# Designing an antibody against the FtsN SPOR domain

A tryptophan on a beta strand stands out in this site, which also takes in loops and parts of helices. Our target is the SPOR domain of the Escherichia coli cell division protein FtsN.

Target sequence: KKDERRWMVQCGSFRGAEQAETVRAQLAFEGFDSKITTNNGWNRVVIGPVKGKENADSTLNRLKMAGHTNCIRLA

Starting antibody Fv: VH: EVQLVQSGAEVKKPGSSVKVSCKASGGTLSDSFISWVRQAPGQGLEWMGVIHAYFGVANYAQKFQGRVTITADESTSTAYMELSSLRSEDTAVYYCARMTFWYPGDEDHYWGQGTLVTVSS VL: NFMLTQPHSVSESPGKTVTISCTRSSGNIGDNPVQWYQQRPGSAPTTVIYEDNQRPSGVPDRFSGSIDSSSNSASLTISGLKTEDEADYYCQSSDGNILYAVFGGGTKLTVL

Predicted structure:
């Protein structure tokens, strides 16, 4: 039962683009490749797509170990 | 339809503990934050704490730090709030709520039905 | 830390429009998403506005939310008031995606 779905991991949502960029830059320093997407005026810091739940869970665990406990997995 | 279903009303003596459950029906807790909020009779809403359901990492309001423990069991899609050293002023309705507002189009802002906890001597 | 201040009560006639304010004591209200909850007597709260101005499915479009940066406040506006809108309303916000929430003190809406 291998999960083939593509997952995103969201690590924040900010009204200000500068705030989102600060988080993106910190994630990049810590080895996470993230991007900023904007929806309804909110700038969201997102990692992915990551194939499969196991890989998404591994990404979340790495984020937790780096101190980013406000990230959430999205399908 | 996703619902949060809480455990039934409880009557407790001062000094004891209560543990309230909050089960997700029609979905899962693992992709959300679950807050616990209480409301004493005739009073407003008071935030107690939150848990990241997947990580099991909780954060608590300063007022409750040391007395409250919030946990989650991903396998049963259930969150728990335990309040110890109960006092009469802890008499309230206790709510769980999904407060996920970090991803696009997320309308999943549901509240449980509430659990009345009465602390009487 | 910050507080959210709401009027204790507001009232208005059916068919009219009411606005409920929610003023943030420190920090910029526009930097964090604001939610609004409705609580009818004897019932659990329900969400009527999330992310400042978004309505969940099933919430009538006569409910709207807005932000006023100059007064550092959020507003819930209910047009075409109905007697069923009589309830307590709470605003809620946070601080920089930190895992905590602050509720306003609540506003009792009476529809006369």
């Amino acid at each position: 039962k291998k999960d083939e779905r593509r997952w995103m991991v969201q690590c924040g949502s900010f009204r200000g683009a500068e705030q989102a960029e600060t988080v993106r830059a910190q994630l990049a320093f810590e080895g996470f490749d993230s991007k900023i997407t904007t929806n309804n005026g909110w700038n969201r810091v997102v990692i992915g797509p990551v194939k499969g739940k196991e890989n998404a869970d591994s990404t979340l665990n790495r984020l937790k170990m780096a101190g980013h406990t406000n990230c959430i997995r999205l399908a | 339809e996703v619902q949060l279903v809480q455990s039934g009303a409880e009557v407790k003596k001062p000094g004891s503990s209560v543990k309230v459950s909050c089960k997700a029906s029609g979905g899962t807790l693992s992709d959300s934050f679950i807050s616990w909020v209480r409301q004493a009779p005739g009073q407003g809403l008071e935030w107690m704490g939150v848990i990241h359901a997947y990580f099991g990492v909780a954060n608590y309001a300063q007022k409750f730090q040391g007395r409250v423990t919030i946990t989650a069991d991903e396998s049963t899609s259930t969150a728990y709030m335990e309040l110890s050293s109960l006092r009469s002023e802890d008499t309230a309705v206790y709510y769980c709520a999904r407060m996920t507002f970090w991803y696009p189009g997320d309308e999943d802002h549901y509240w449980g039905q509430g659990t009345l906890v009465t602390v009487s001597s | 830390n910050f507080m959210l201040t709401q009027p204790h009560s507001v009232s208005e006639s059916p068919g009219k429009t009411v606005t409920i304010s929610c003023t943030r004591s420190s920090g910029n209200i526009g930097d964090n998403p604001v939610q609004w909850y409705q609580q009818r007597p004897g019932s659990a709260p329900t969400t009527v506005i999330y992310e400042d101005n978004q309505r969940p499915s099933g919430v009538p479009d006569r409910f709207s939310g807005s932000i006023d940066s100059s007064s550092n406040s959020a507003s819930l506006t209910i047009s075409g008031l109905k007697t069923e809108d009589e309830a307590d309303y709470y605003c809620q916000s946070s601080d920089g995606n930190i895992l905590y929430a602050v509720f306003g003190g609540g506003t009792k809406l009476t529809v006369l």

Every structure and binding outcome here is a model's prediction, with nothing measured at the bench. Numbering runs sequentially along each chain, and antibody residues are labelled heavy-chain or light-chain.

1. We change heavy-chain aspartate 31 to glutamate, tyrosine 54 to threonine and proline 104 to aspartate, plus light-chain glutamine 54 to leucine. The result is predicted to bind worse than the start, which we keep. Neither design can be placed reliably on the target, so contacts offer no explanation.

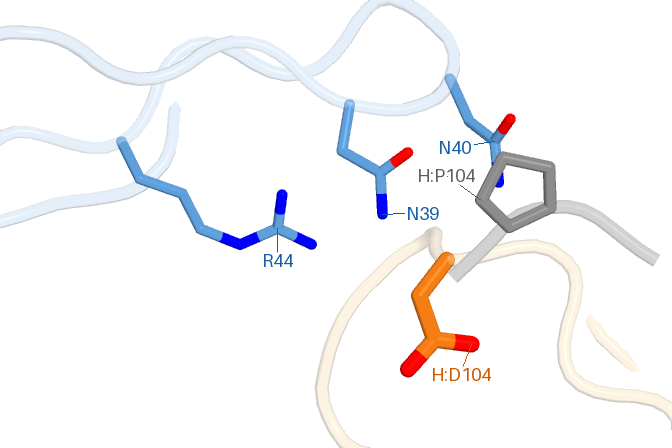
Heavy-chain proline 104 to aspartate, with the old side chain gray, the new one orange, and target Asn39, Asn40 and Arg44 blue. Each close-up shows one of several predicted models, with close polar atoms joined by dashes; a bond that most other predictions lack is treated as absent in the text.

2. Changing heavy-chain histidine 52 to asparagine and tyrosine 54 to phenylalanine, both in CDR-H2, comes out slightly ahead in the prediction. A credible pose now appears: heavy-chain Asn52 hydrogen-bonds to the target backbone at Thr69 and Cys71, while heavy-chain Phe54 rests against Asp57 and Leu60 on a target helix. Either could contribute, and both carry forward.

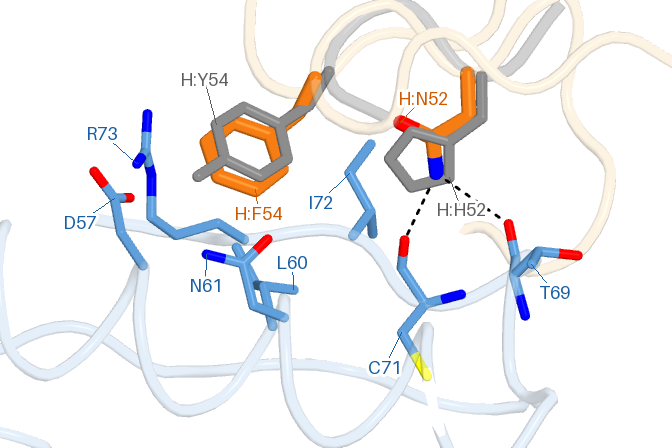
Heavy-chain histidine 52 to asparagine and tyrosine 54 to phenylalanine, with target Asp57, Leu60, Thr69 and Cys71.

3. Next come heavy-chain glycine 56 to arginine, tyrosine 103 to proline and proline 104 to asparagine, with light-chain proline 33 to glutamine. Predicted binding is far better, making this the best design so far. Where heavy-chain Tyr103 grazed target Gln10 and Ser13, the proline's backbone hydrogen-bonds to both, and the residue also meets target Trp42. Heavy-chain 104 trades packing against target Arg44 for a backbone hydrogen bond. The other mutated residues make little or no contact, so a better-fitting CDR-H3 backbone is a plausible cause.

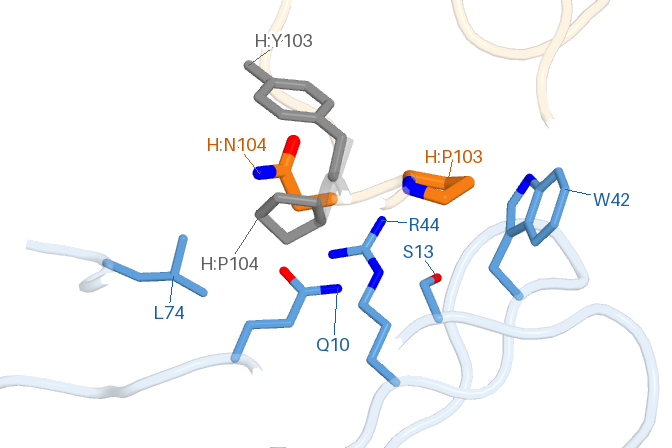
Heavy-chain tyrosine 103 to proline and proline 104 to asparagine, with target Gln10, Ser13, Trp42 and Arg44.

4. Within CDR-H3, we change heavy-chain methionine 99 to threonine, threonine 100 to valine and glutamate 107 to tyrosine. This is more likely to bind, by the model, and becomes the best design so far. The old residues had no stable contacts, and the new ones at most brush the target, so the benefit may be indirect. The antibody shifts: heavy-chain Phe101 meets target Ile72 and pairs backbones with Ala75, while heavy-chain Trp102 leaves target Cys11 and Gly12 for Ala75.

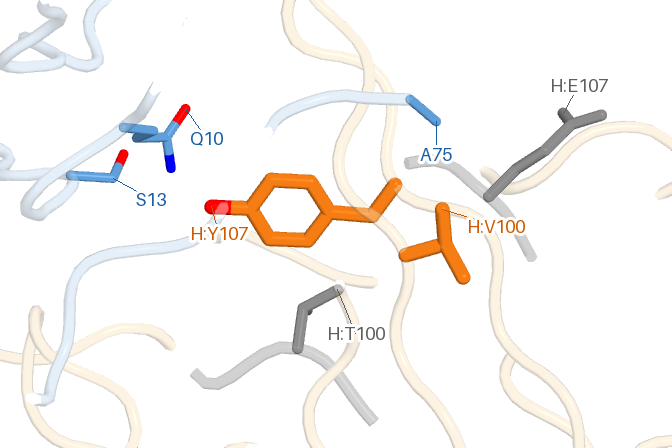
Heavy-chain threonine 100 to valine and glutamate 107 to tyrosine, with target Gln10, Ser13 and Ala75.

5. Heavy-chain alanine 53 to threonine and proline 103 to leucine, with light-chain glutamine 33 to methionine and glutamine 54 to lysine, come out behind in the prediction and are dropped. Heavy-chain 103 moves from target Leu74 to Met8, and light-chain 54 switches its hydrogen bond from target Asn40 to Asn39. New backbone bonds also form, so the contacts do not clearly explain the decline.

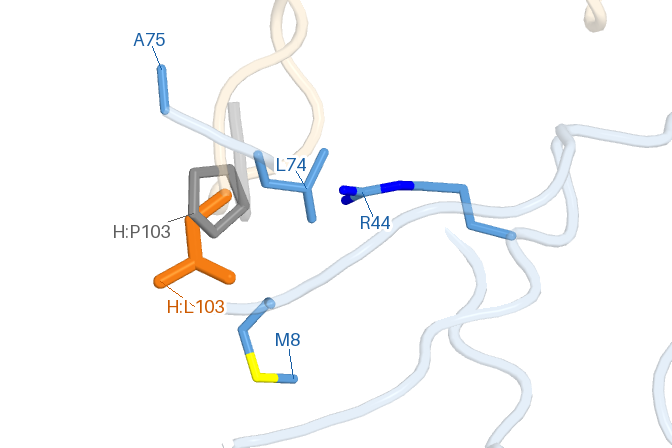
Heavy-chain proline 103 to leucine, with target Met8, Arg44, Leu74 and Ala75.

6. This step changes heavy-chain phenylalanine 33 to tyrosine, valine 57 to threonine and tryptophan 102 to threonine. It is predicted to bind worse, and we discard it. The tyrosine, in CDR-H1, gains a hydrogen bond to target Asn70, but the threonines only skim target Thr69 and Ala75, where their predecessors packed. Heavy-chain Asp31 also loses its salt bridge to target Arg73. These losses may outweigh the new bonds.

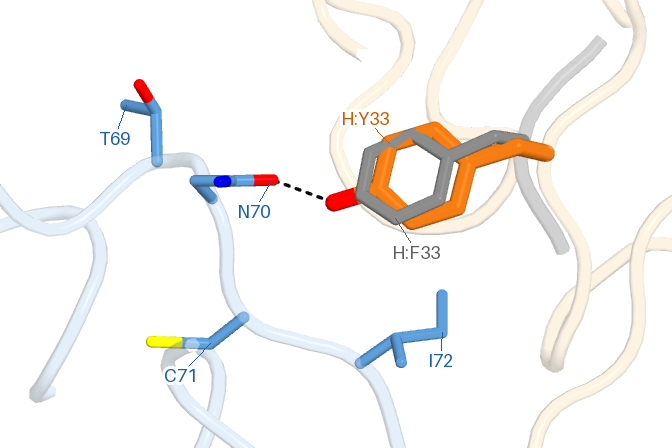
Heavy-chain phenylalanine 33 to tyrosine, with target Asn70 and Ile72.

7. With heavy-chain phenylalanine 55 to tyrosine and tryptophan 102 to phenylalanine, plus light-chain asparagine 32 to tyrosine, the prediction is about level, so we stay with step 4. Heavy-chain 55 keeps its seat against target Leu60, Lys64, Thr69 and Cys71, now bonding to the backbone of Leu60 and His68. Heavy-chain 102 still covers target Ala75, and light-chain 32 remains peripheral. Similar rings apparently do similar jobs.

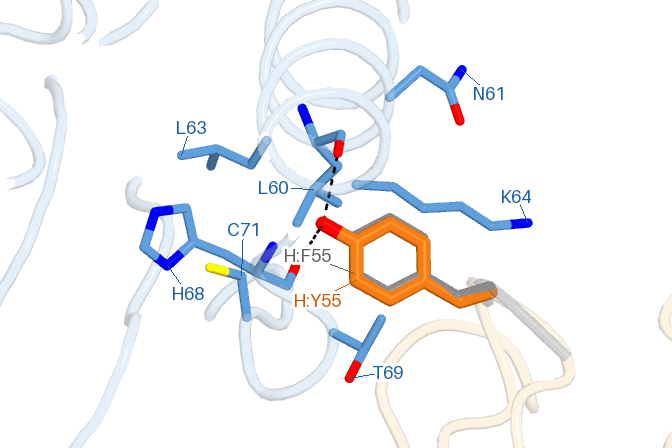
Heavy-chain phenylalanine 55 to tyrosine, with target Leu60, Lys64, His68, Thr69 and Cys71.

8. Now take heavy-chain phenylalanine 54 to tyrosine and tryptophan 102 to threonine, with light-chain glycine 96 to aspartate. By the model, binding is far less likely, and nothing is kept. The tyrosine and aspartate preserve their positions' contacts and add others. However, heavy-chain 102 lets go of target Ala75, and heavy-chain Pro103 of target Leu74, which points to loosened CDR-H3 packing.

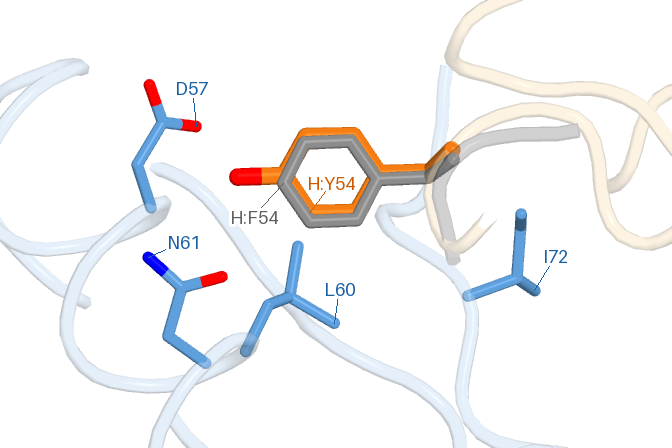
Heavy-chain phenylalanine 54 to tyrosine, with target Asp57 and Leu60.

9. We try heavy-chain phenylalanine 54 to valine and tryptophan 102 to valine, with light-chain aspartate 52 to tryptophan. The design falls far behind in the prediction and is set aside. No reliable pose remains. Shrinking both aromatics may cost packing, and tryptophan cannot replace the salt bridge from light-chain Asp52 to target Arg15.

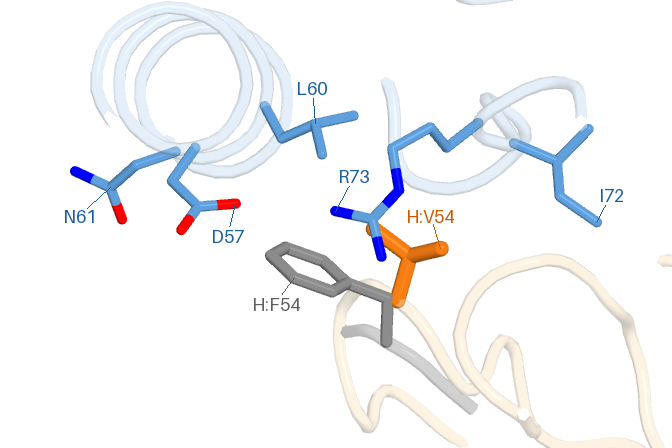
Heavy-chain phenylalanine 54 to valine, with target Asp57 and Leu60.

10. Heavy-chain serine 32 to phenylalanine, phenylalanine 54 to alanine and tryptophan 102 to isoleucine give far worse predicted binding, so step 4 stands. The new phenylalanine finds no stable partner, the alanine scarcely reaches target Leu60, and the isoleucine sits on target Leu74 instead of Ala75. The pose shifts, and heavy-chain Phe101 loses its hold on target Ile72 and Ala75. Lost aromatic packing is a likely contributor.

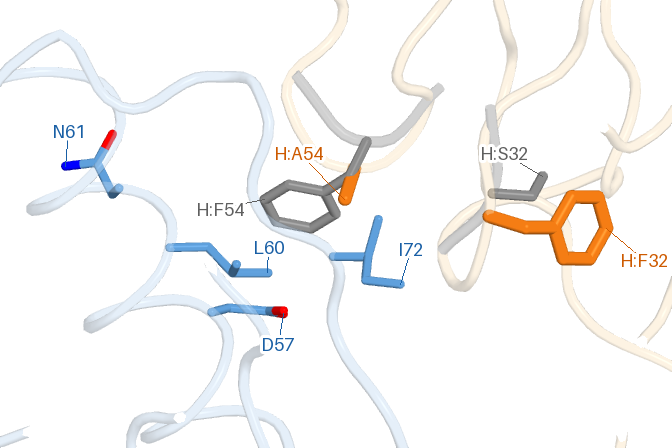
Heavy-chain serine 32 to phenylalanine and phenylalanine 54 to alanine, with target Asp57, Leu60 and Ile72.

11. Here we combine heavy-chain tryptophan 102 to methionine and tyrosine 107 to asparagine with light-chain glycine 30 to aspartate and glycine 96 to glutamine. The model finds binding much less likely, and we drop them. The methionine leaves target Ala75 for a patch around Cys11 and Ile72, while heavy-chain Asn52 and Phe55 lose target Cys71. The fresh contacts seem to come at the expense of established ones.

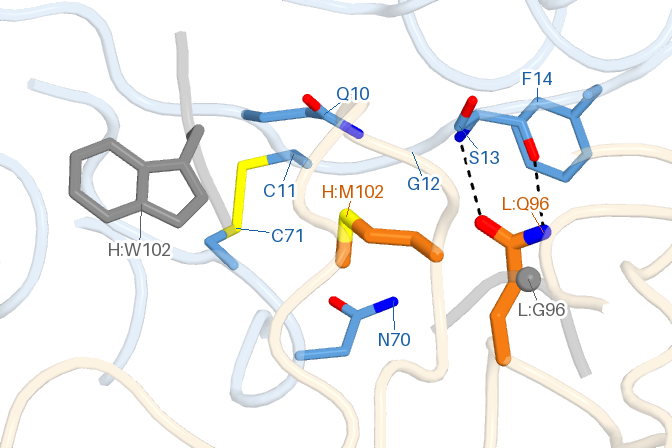
Heavy-chain tryptophan 102 to methionine and light-chain glycine 96 to glutamine, with target Cys11, Ser13, Phe14 and Asn70.

12. Changing heavy-chain asparagine 52 to aspartate, proline 103 to leucine and tyrosine 107 to aspartate is predicted to bind far worse, and is not retained. Heavy-chain 52 abandons the target backbone at Thr69 and Cys71 for a salt bridge with Arg73. In the shifted pose, heavy-chain Phe54 loses the target helix. The added charge may draw CDR-H2 out of place.

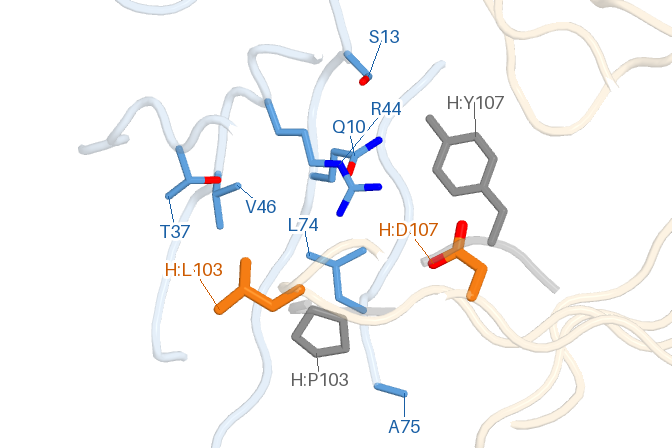
Heavy-chain proline 103 to leucine and tyrosine 107 to aspartate, with target Arg44, Val46 and Leu74.

13. Consider heavy-chain phenylalanine 54 to tyrosine, tryptophan 102 to leucine and proline 103 to tyrosine, with light-chain glutamine 33 to proline. The prediction roughly ties with the best design so far, which stays. Heavy-chain 54, 102 and 103 still lie against target Leu60, Ala75 and Leu74 respectively. This suggests that heavy-chain 102 can manage without a ring, and that heavy-chain Tyr54 alone does not explain step 8.

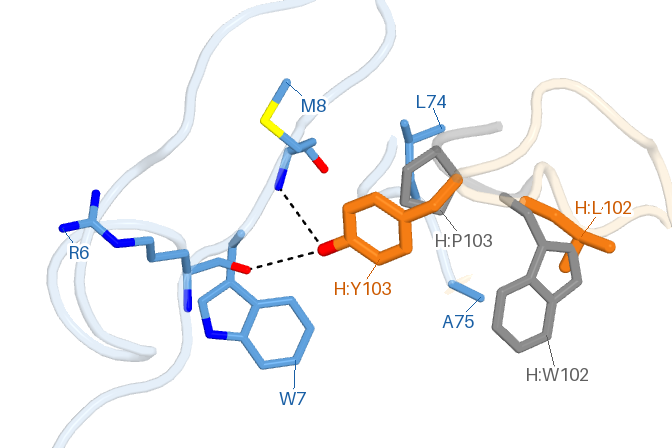
Heavy-chain tryptophan 102 to leucine and proline 103 to tyrosine, with target Arg6, Met8, Leu74 and Ala75.

14. We change heavy-chain tyrosine 107 to serine, with light-chain asparagine 32 to isoleucine, glutamate 51 to phenylalanine and glycine 96 to asparagine. This comes out far behind in the prediction and is discarded. In CDR-L2, phenylalanine still touches target Trp42 but cannot supply glutamate's salt bridge to Arg44 or hydrogen bond to Ser13. Light-chain 96 also loses its backbone pairing with target Ser13. Breaking this polar network probably contributes.

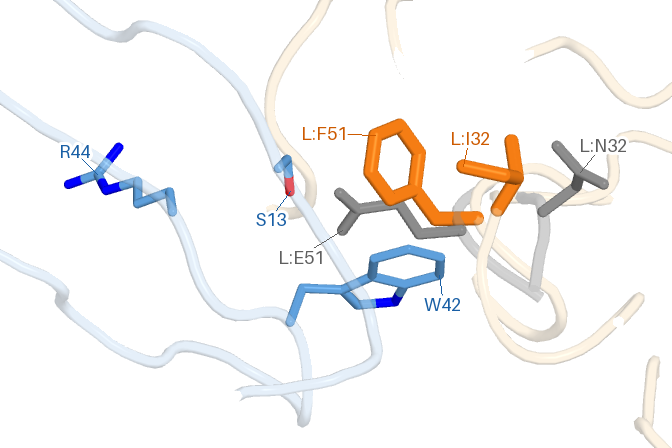
Light-chain asparagine 32 to isoleucine and glutamate 51 to phenylalanine, with target Ser13, Trp42 and Arg44.

The overall best is the step 4 design, carrying the mutations of steps 2, 3 and 4. It is predicted to bind far better than the start, with moderate confidence in its interface.

Final design: VH: EVQLVQSGAEVKKPGSSVKVSCKASGGTLSDSFISWVRQAPGQGLEWMGVINAFFRVANYAQKFQGRVTITADESTSTAYMELSSLRSEDTAVYYCARTVFWPNGDYDHYWGQGTLVTVSS VL: NFMLTQPHSVSESPGKTVTISCTRSSGNIGDNQVQWYQQRPGSAPTTVIYEDNQRPSGVPDRFSGSIDSSSNSASLTISGLKTEDEADYYCQSSDGNILYAVFGGGTKLTVL

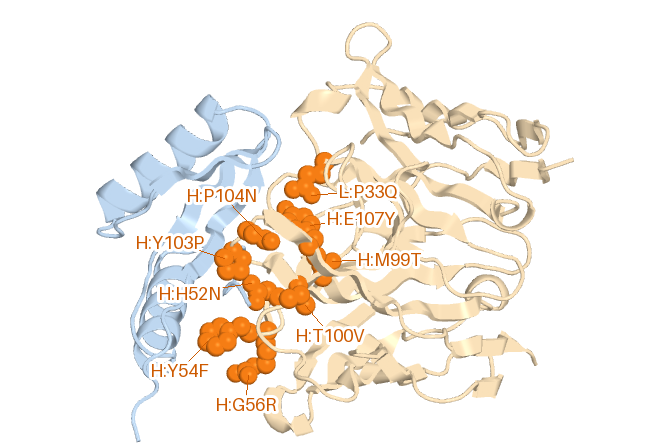
The final complex, with the target pale blue, the antibody pale orange and side chains that differ from the start as orange spheres.

So what does this target want? Because mutations came in groups, each position's preference is an inference. The predictions favor aromatic rings at heavy-chain 54 and 55 against the target helix around Leu60, with neutral heavy-chain Asn52 bonding to the loop backbone nearby. Along target Ile72 to Ala75, they favor acidic heavy-chain Asp31 and nonpolar packing from heavy-chain Phe33 and 101 to 103, with tryptophan, phenylalanine or leucine at 102. Around target Trp42, they favor acids at light-chain 51 and 52, facing target Arg44 and Arg15.

Designs fare worse in the predictions when they shrink heavy-chain 54, put threonine, valine, isoleucine or methionine at heavy-chain 102, or swap those light-chain acids for aromatics. Replacing light-chain Gly96 or heavy-chain Tyr107 also accompanies large predicted losses, though that tyrosine's faint contacts do not explain why.